Side-chain edits in a minibinder against bis(5'-adenosyl)-triphosphatase

The target is bis(5'-adenosyl)-triphosphatase from Chloroflexota.

Target sequence: MSNLTTLECLVCRKHRGEVTVPGGLIFANDLISIYHAQLWGEEKDHYLGHFFVESNRHVPQLADLTEPEAQAIGLWTSRVAKALLQTEGVEHVYSFYIGDGVPHVHVHVIGRYPGAPREYWGPKVDDWPGAPRGGAAEIAEVADRLRAYLREQHGPGASRSEILSS

Starting binder sequence: MDLLAMSDDEIIEAGRRDASVLEELYDAMLASADARGEDTPLARAEMKRRLMDMWRDVLDSGEADPVALNNVAGLLI

The predicted pose of the binder on its target:
């Protein structure tokens, strides 16, 4: 069971701007926020096209979502998956919730590029040595394409300031 | 302290007092792998599996600061 407060939760800190994410906020409304996965520690690169759809509220487990939150998570997971298919040349999109480490609902949405050997299919696709990877600049470019697509299809969303003040 | 020279058990014991040691270990492993030209996605996966095992032991002890554990958990996503 998680004992973390909103002050100490990594996802909550990210939503408050205390953790830098390349490409920044991609989309948010009153219930969810979308970011690309970030570089941790001294990592030089990360798998490109790995996104999180996160609850805005500090919700420690999937089962604790309200029905509107669950609907928003599902909807925006589907929308990110479509955006990946339309902008990044992926052939398949994986989505999964694990939640073992960070007790705040975050759903992985990750694209599989053509050529991934079958031994790397599934949530472990980011272990594929030939996968497209990049540092902060490349992550920001992927995030920008996704943001532009989602904004065109669904509007610009809320700013982080608007979410925090509501 | 030379975290790369410590055994897993020594690291776990240190982590029970200060779980940020696990982040420091990851950074040290990355630097070492980079210096050898061996920082690959597979190597990182192996590093993270080792860290996840140690993180789980630190968590199960009930002694460590939950904030530091949550920071380490970010590496394991």
């Amino acid at each position: 069971m998680s004992n973390l407060t909103t002050l100490e939760c990594l996802v909550c800190r990210k939503h408050r701007g205390e953790v830098t994410v390349p490409g920044g906020l991609i989309f948010a409304n009153d219930l969810i926020s979308i970011y690309h996965a970030q570089l941790w520690g001294e990592e030089k690169d990360h798998y490109l096209g790995h996104f999180f759809v996160e609850s805005n509220r500090h919700v420690p487990q999937l089962a604790d979502l309200t029905e509107p939150e669950a609907q928003a998570i599902g909807l925006w997971t589907s929308r990110v998956a479509k955006a990946l298919l339309q902008t990044e040349g992926v052939e398949h999109v994986y989505s999964f919730y694990i939640g073992d480490g960070v007790p705040h609902v975050h759903v992985h949405v990750i694209g599989r590029y053509p050529g991934a050997p079958r031994e790397y299919w599934g949530p472990k696709v980011d272990d594929w040595p030939g996968a497209p990877r990049g540092g902060a600049a490349e992550i920001a470019e992927v995030a920008d394409r996704l943001r532009a697509y989602l904004r065109e299809q669904h509007g610009p969303g809320a700013s982080r300031s608007e979410i925090l003040s509501s | 302290m030379d975290l790369l020279a410590m055994s897993d058990d020594e690291i776990i014991e240190a982590g029970r007092r200060d779980a940020s040691v696990l982040e420091e270990l990851y950074d040290a492993m990355l630097a070492s792998a980079d210096a050898r030209g061996e920082d690959t996605p597979l190597a990182r996966a192996e590093m993270k599996r080792r860290l996840m095992d140690m993180w789980r032991d630190v968590l199960d002890s009930g002694e460590a600061d939950p904030v530091a554990l949550n920071n380490v958990a970010g590496l394991l996503i």

All structures and effects described here are computed rather than measured, and real binding may differ.

The first mutant makes the edits D27N, W55Y and N71R in the starting binder, and its predicted binding is weaker. In the parent, meaning the best design so far, binder Asp27 hydrogen bonds to the backbone of target Glu42, Trp55 rests against target Gly101, and Asn71 hydrogen bonds to target Arg13. The mutant cannot be placed reliably on the target, so which change matters is unclear.

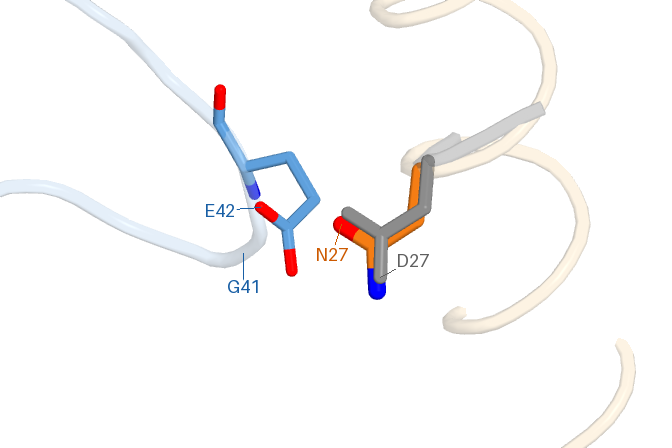
D27N laid onto the parent's pose near target Gly41 and Glu42, with the old side chain gray, the new one orange and target residues blue. Dashes in these pictures mark polar contacts in a single prediction; only those that persist from model to model count as bonds in the text.

I77Y, at the binder's C-terminus, is expected to enhance affinity greatly. Isoleucine touches target Phe52, Val102 and His106. Tyrosine keeps these contacts and reaches target Leu10, Val11 and Trp40, while adding hydrogen bonds to Lys14 and Glu54 and backbone hydrogen bonds with His106 and His108. A ring tipped with a hydroxyl seems well suited to this partly hydrophobic, partly polar pocket. This mutant becomes the parent.

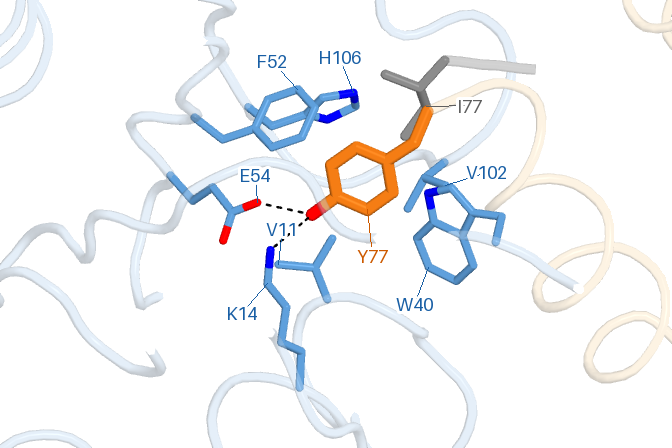
I77Y among target Val11, Lys14, Trp40, Phe52, Glu54, Val102 and His106.

Together, E23K, R44K and N71H are predicted to be highly deleterious. Binder Glu23 only grazes target Gly41, but Arg44 forms a salt bridge and a hydrogen bond with target Asp45, and Asn71 bonds to target Arg13. Disturbing these polar links may be the cost, though no dependable complex emerges to show it.

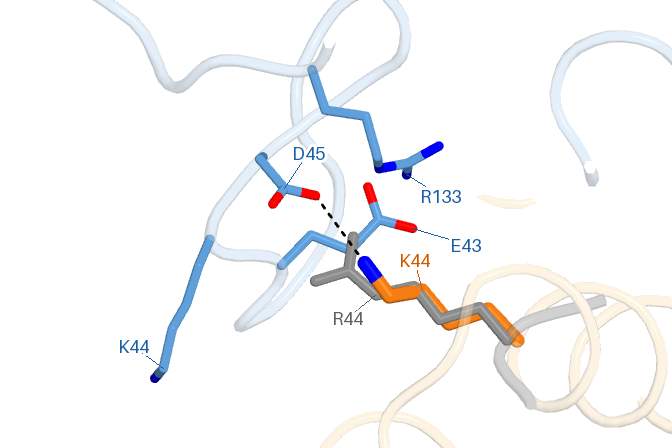
R44K beside target Glu43, Lys44, Asp45 and Arg133.

The mutant with D57E, N70S and Y77F is a much poorer predicted binder. Its placement is uncertain, but phenylalanine lacks the hydroxyl that binder Tyr77 offers target Lys14 and Glu54. Serine may also be too short to copy the bond from Asn70 to the backbone of target Leu10. Binder Asp57 has no lasting contact to lose.

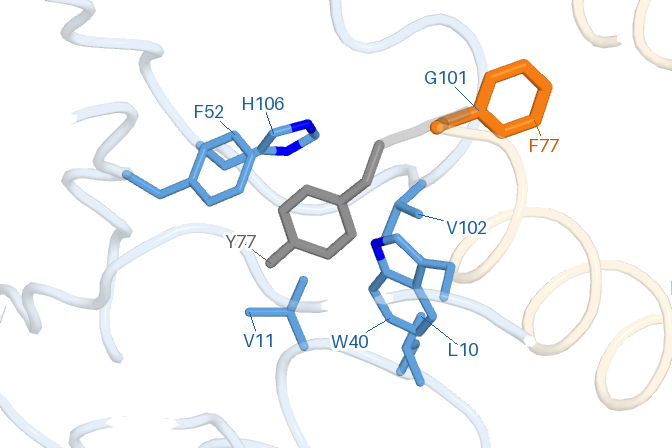
Y77F laid onto the parent's pose among target Leu10, Trp40, Phe52 and His106.

Combining Y26I, L30A and V67F is expected to reduce affinity sharply. On binder helix 2, Tyr26 hydrogen bonds to target Glu43 and Leu30 lies against target Glu42 and Glu43, while Val67 on helix 4 meets target Glu8. The smaller helix 2 residues probably give up contact with the target loop, although the new arrangement is unresolved.

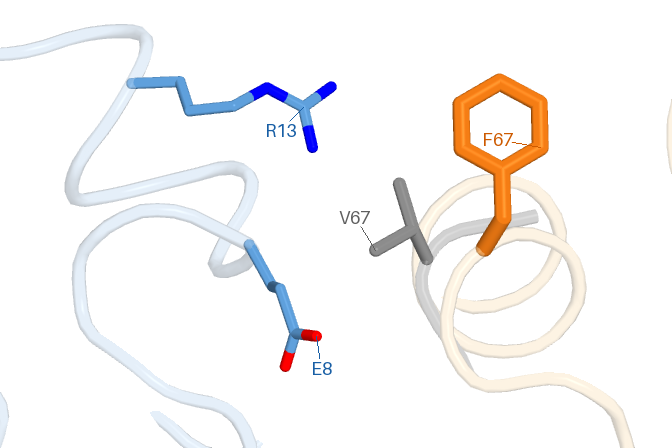
V67F overlaid on the parent's pose near target Glu8 and Arg13.

Y26N alone is predicted to be severely damaging. No trustworthy pose results, but this time a single edit is responsible. Asparagine can form hydrogen bonds, yet it probably lacks the reach and broad surface with which tyrosine engages target Glu43.

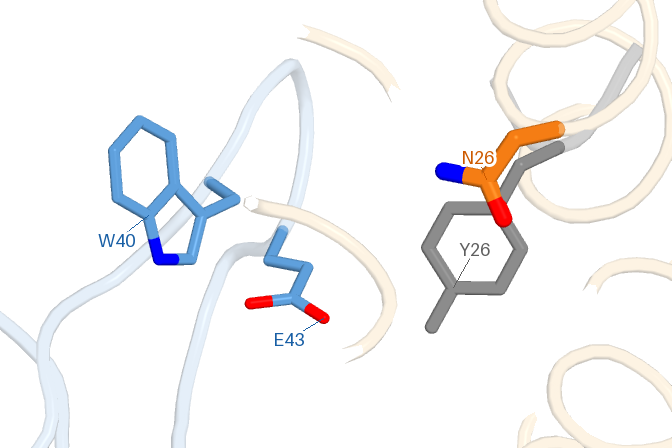
Y26N with target Trp40 and Glu43.

With A73S, G74E and Y77N, predicted binding is far weaker. In the parent, Ala73 sits against target Gly101, and Gly74 makes a backbone hydrogen bond with target Trp40. Glutamate may crowd this close approach, and asparagine would fill less of the pocket around binder position 77. Both ideas are inferences, as the mutant finds no clear binding mode.

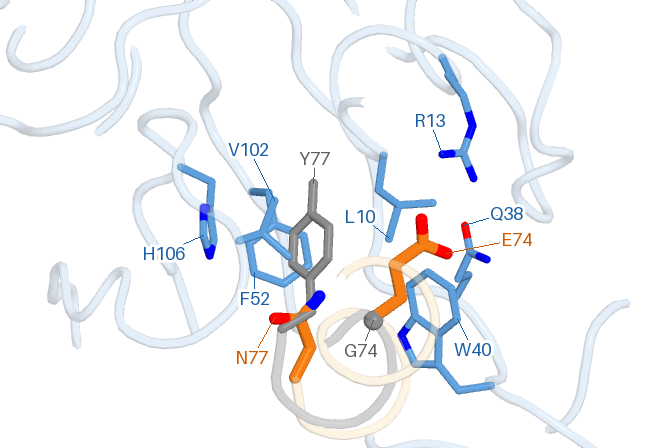
Y77N and G74E laid onto the parent's pose near target Leu10, Trp40, Phe52 and His106.

L30N, P41G and K48R make a far poorer predicted binder. They replace the leucine lying on target Glu42 and Glu43, the proline touching target Asp127 and Arg133, and the lysine paired with target Glu43. Lost packing and a more flexible binder helix 3 are plausible causes, but the modelled complex is too uncertain to say.

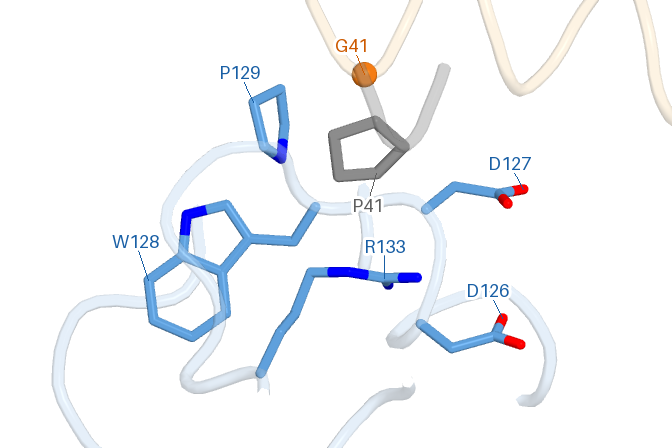
P41G near target Asp127, Trp128, Pro129 and Arg133.

The set W55F, N70I and Y77W is predicted to be strongly deleterious. Isoleucine has no side-chain group to bond with the backbone of target Leu10, and tryptophan is unlikely to reproduce tyrosine's bonds to target Lys14 and Glu54. Phenylalanine offers target Gly101 a smaller ring. The contacts the new residues make cannot be established.

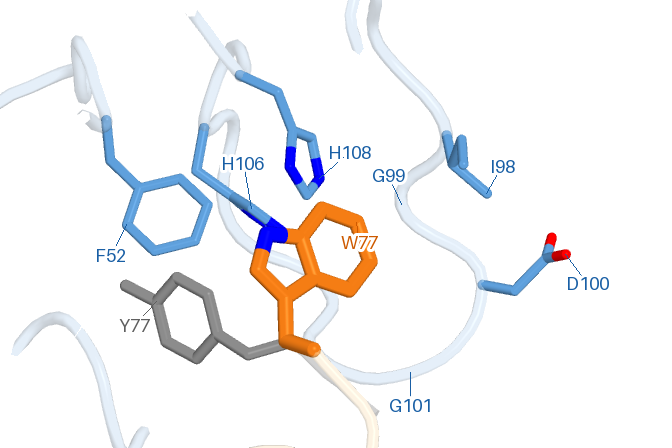
Y77W overlaid on the parent's pose by target Phe52, Gly101, His106 and His108.

A45V, on binder helix 3, is expected to reduce affinity. Alanine and valine both just brush target Asp127, so the contacts do not explain the result. Valine's lower preference for helices may contribute.

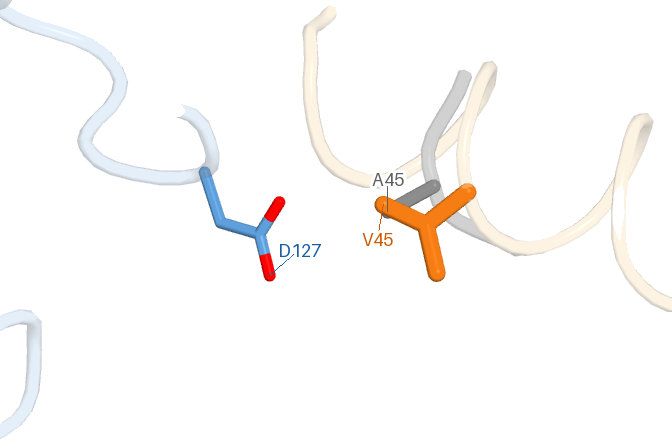
A45V next to target Asp127.

Predicted binding is much weaker with R44K, A45H and G74M. Binder Lys44 keeps arginine's links to target Asp45 but loses its packing against target Glu43, while His45 gains a hydrogen bond to target Asp127. Met74 leans on target Leu10 and Trp40 without glycine's backbone bond, and binder Tyr77 loses its contact with Trp40 and its bond to target His108. Bulk at position 74 may unsettle the tyrosine, though that edit is not tested alone.

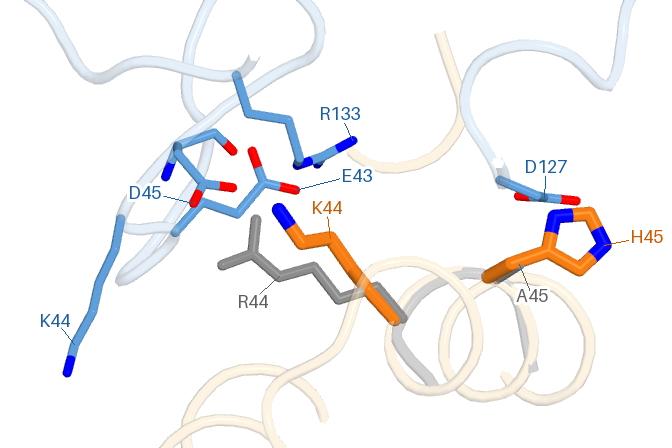
R44K and A45H with target Glu43, Asp45, Asp127 and Arg133.

The combination of D27N, L59R and N70Q is predicted to be highly advantageous. Binder Asn27 keeps the bond to the backbone of target Glu42 while removing a negative charge beside that glutamate. Gln70, one methylene longer than asparagine, retains the bond to target Leu10, adds one to the backbone of target Gly101 and contacts target Glu8, as binder Pro66 now does too. Arg59 trades leucine's packing on target Met1 for a glancing contact with Asp100. All three edits pass into the new parent.

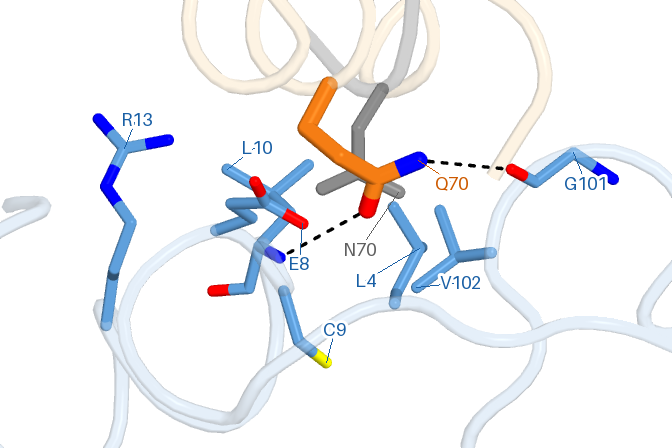
N70Q among target Leu4, Glu8, Cys9, Leu10 and Gly101.

The reversion Q70N gives a poorer predicted binder. Asparagine still bonds to the backbone of target Leu10, but loses the bond to Gly101 and the surrounding packing. This isolates a contribution from glutamine, whose length apparently lets it span two target segments.

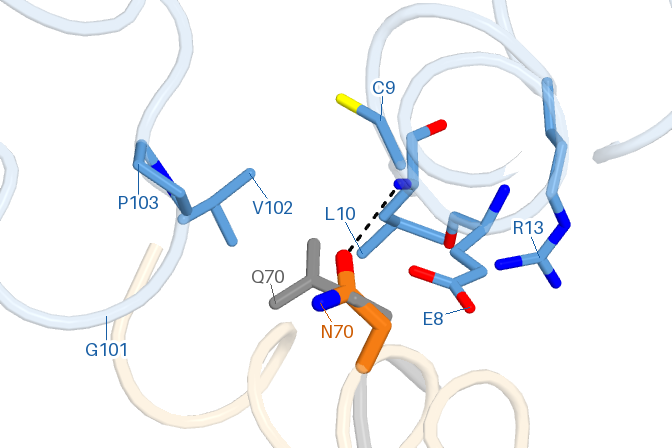
Q70N near target Glu8, Cys9, Leu10 and Gly101.

A45S, L75M and L76F are jointly predicted to be beneficial. Binder Ser45 hydrogen bonds to target Asp127, which alanine hardly reaches. Met75 has less contact with target Trp40 than leucine does, and position 76 has no steady partner before or after. Elsewhere, binder Glu23 gains a bond to the backbone of target Gly41, and Met52 settles against target Asp100. Serine is a plausible contributor, but the credit cannot be divided, and all three edits are carried forward.

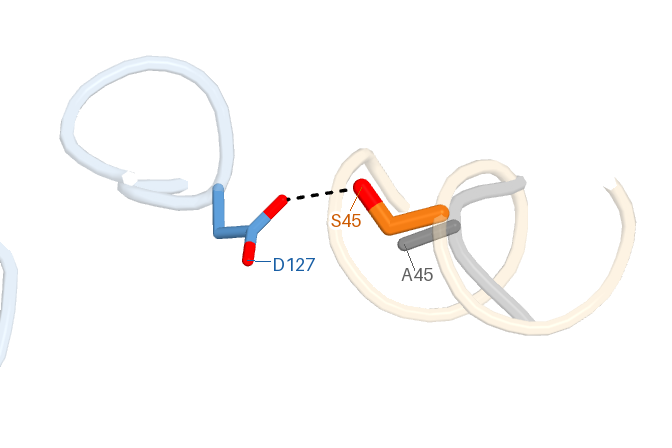
A45S beside target Asp127.

Introducing K48R, G74A and Y77I is expected to reduce affinity. Binder Arg48 preserves the salt bridge to target Glu43, but Ala74 loses the backbone bond with target Trp40. Ile77 touches only target Phe52, Val102 and His106, with none of tyrosine's hydrogen bonds, in keeping with the earlier single edit here. The newly gained contacts of binder Glu23 and Met52 also disappear.

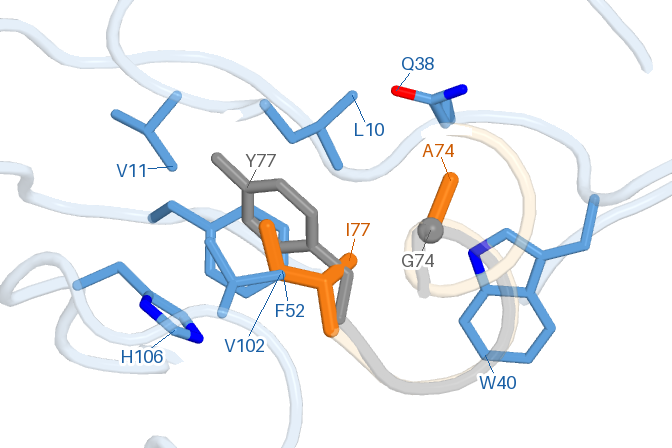
Y77I and G74A among target Leu10, Trp40, Phe52, Val102 and His106.

For N27F, predicted binding is weaker. Phenylalanine still lies against target Gly41 and Glu42 but cannot make asparagine's hydrogen bond to the backbone, suggesting that this spot favors a polar group. Binder Glu23 also loses its hold on target Gly41, and Tyr77 its backbone bond with target His106.

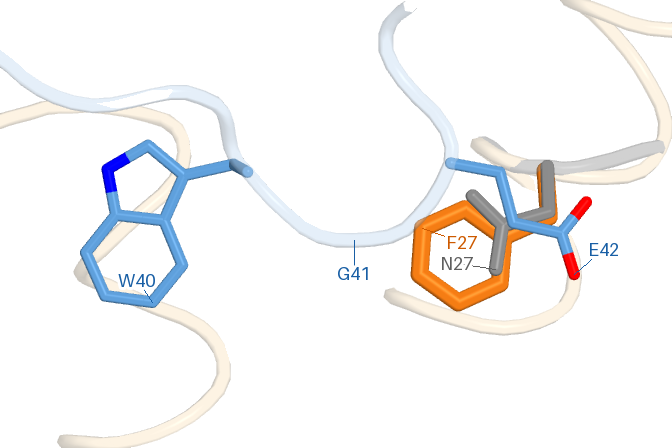
N27F by target Trp40, Gly41 and Glu42.

V67W is predicted to be roughly neutral. Tryptophan keeps valine's contact with target Glu8 and adds one with Arg13. There seems to be room for a large ring but little reward for it, and the parent keeps valine.

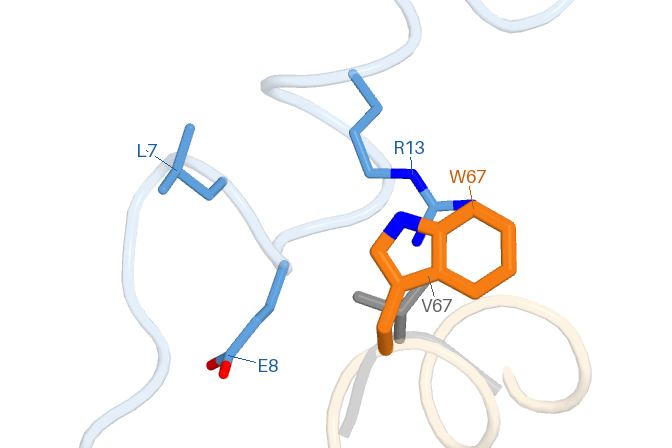
V67W with target Leu7, Glu8 and Arg13.

The best design overall carries D27N, A45S, L59R, N70Q, L75M, L76F and I77Y. Its interface is modelled with confidence, and its predicted binding is far stronger than that of the starting binder.

Final binder sequence: MDLLAMSDDEIIEAGRRDASVLEELYNAMLASADARGEDTPLARSEMKRRLMDMWRDVRDSGEADPVALQNVAGMFY

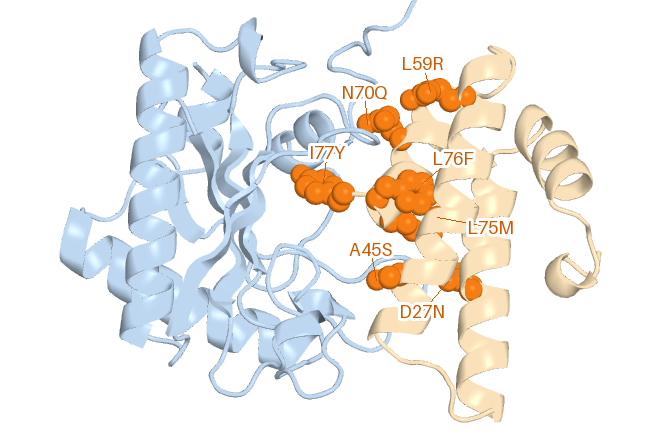
The whole final complex, with the target pale blue, the binder pale orange and side chains that differ from the start as orange spheres.

Against this target, the predictions favor side chains that pack and hydrogen bond at once. Single edits support tyrosine at binder position 77, filling the pocket and reaching target Lys14 and Glu54; glutamine at 70, joining the backbones of target Leu10 and Gly101; tyrosine at 26, against target Glu43; and a polar residue such as asparagine at 27, beside target Glu42. With less certainty, combined edits favor glycine at binder position 74, serine at 45, packing from Leu30 and Pro41, and positive charges at 44 and 48 facing target Asp45 and Glu43. The predictions argue against shortening binder residues 26 or 70, replacing Tyr77, or placing phenylalanine at 27 or valine at 45, and probably against adding bulk at 74.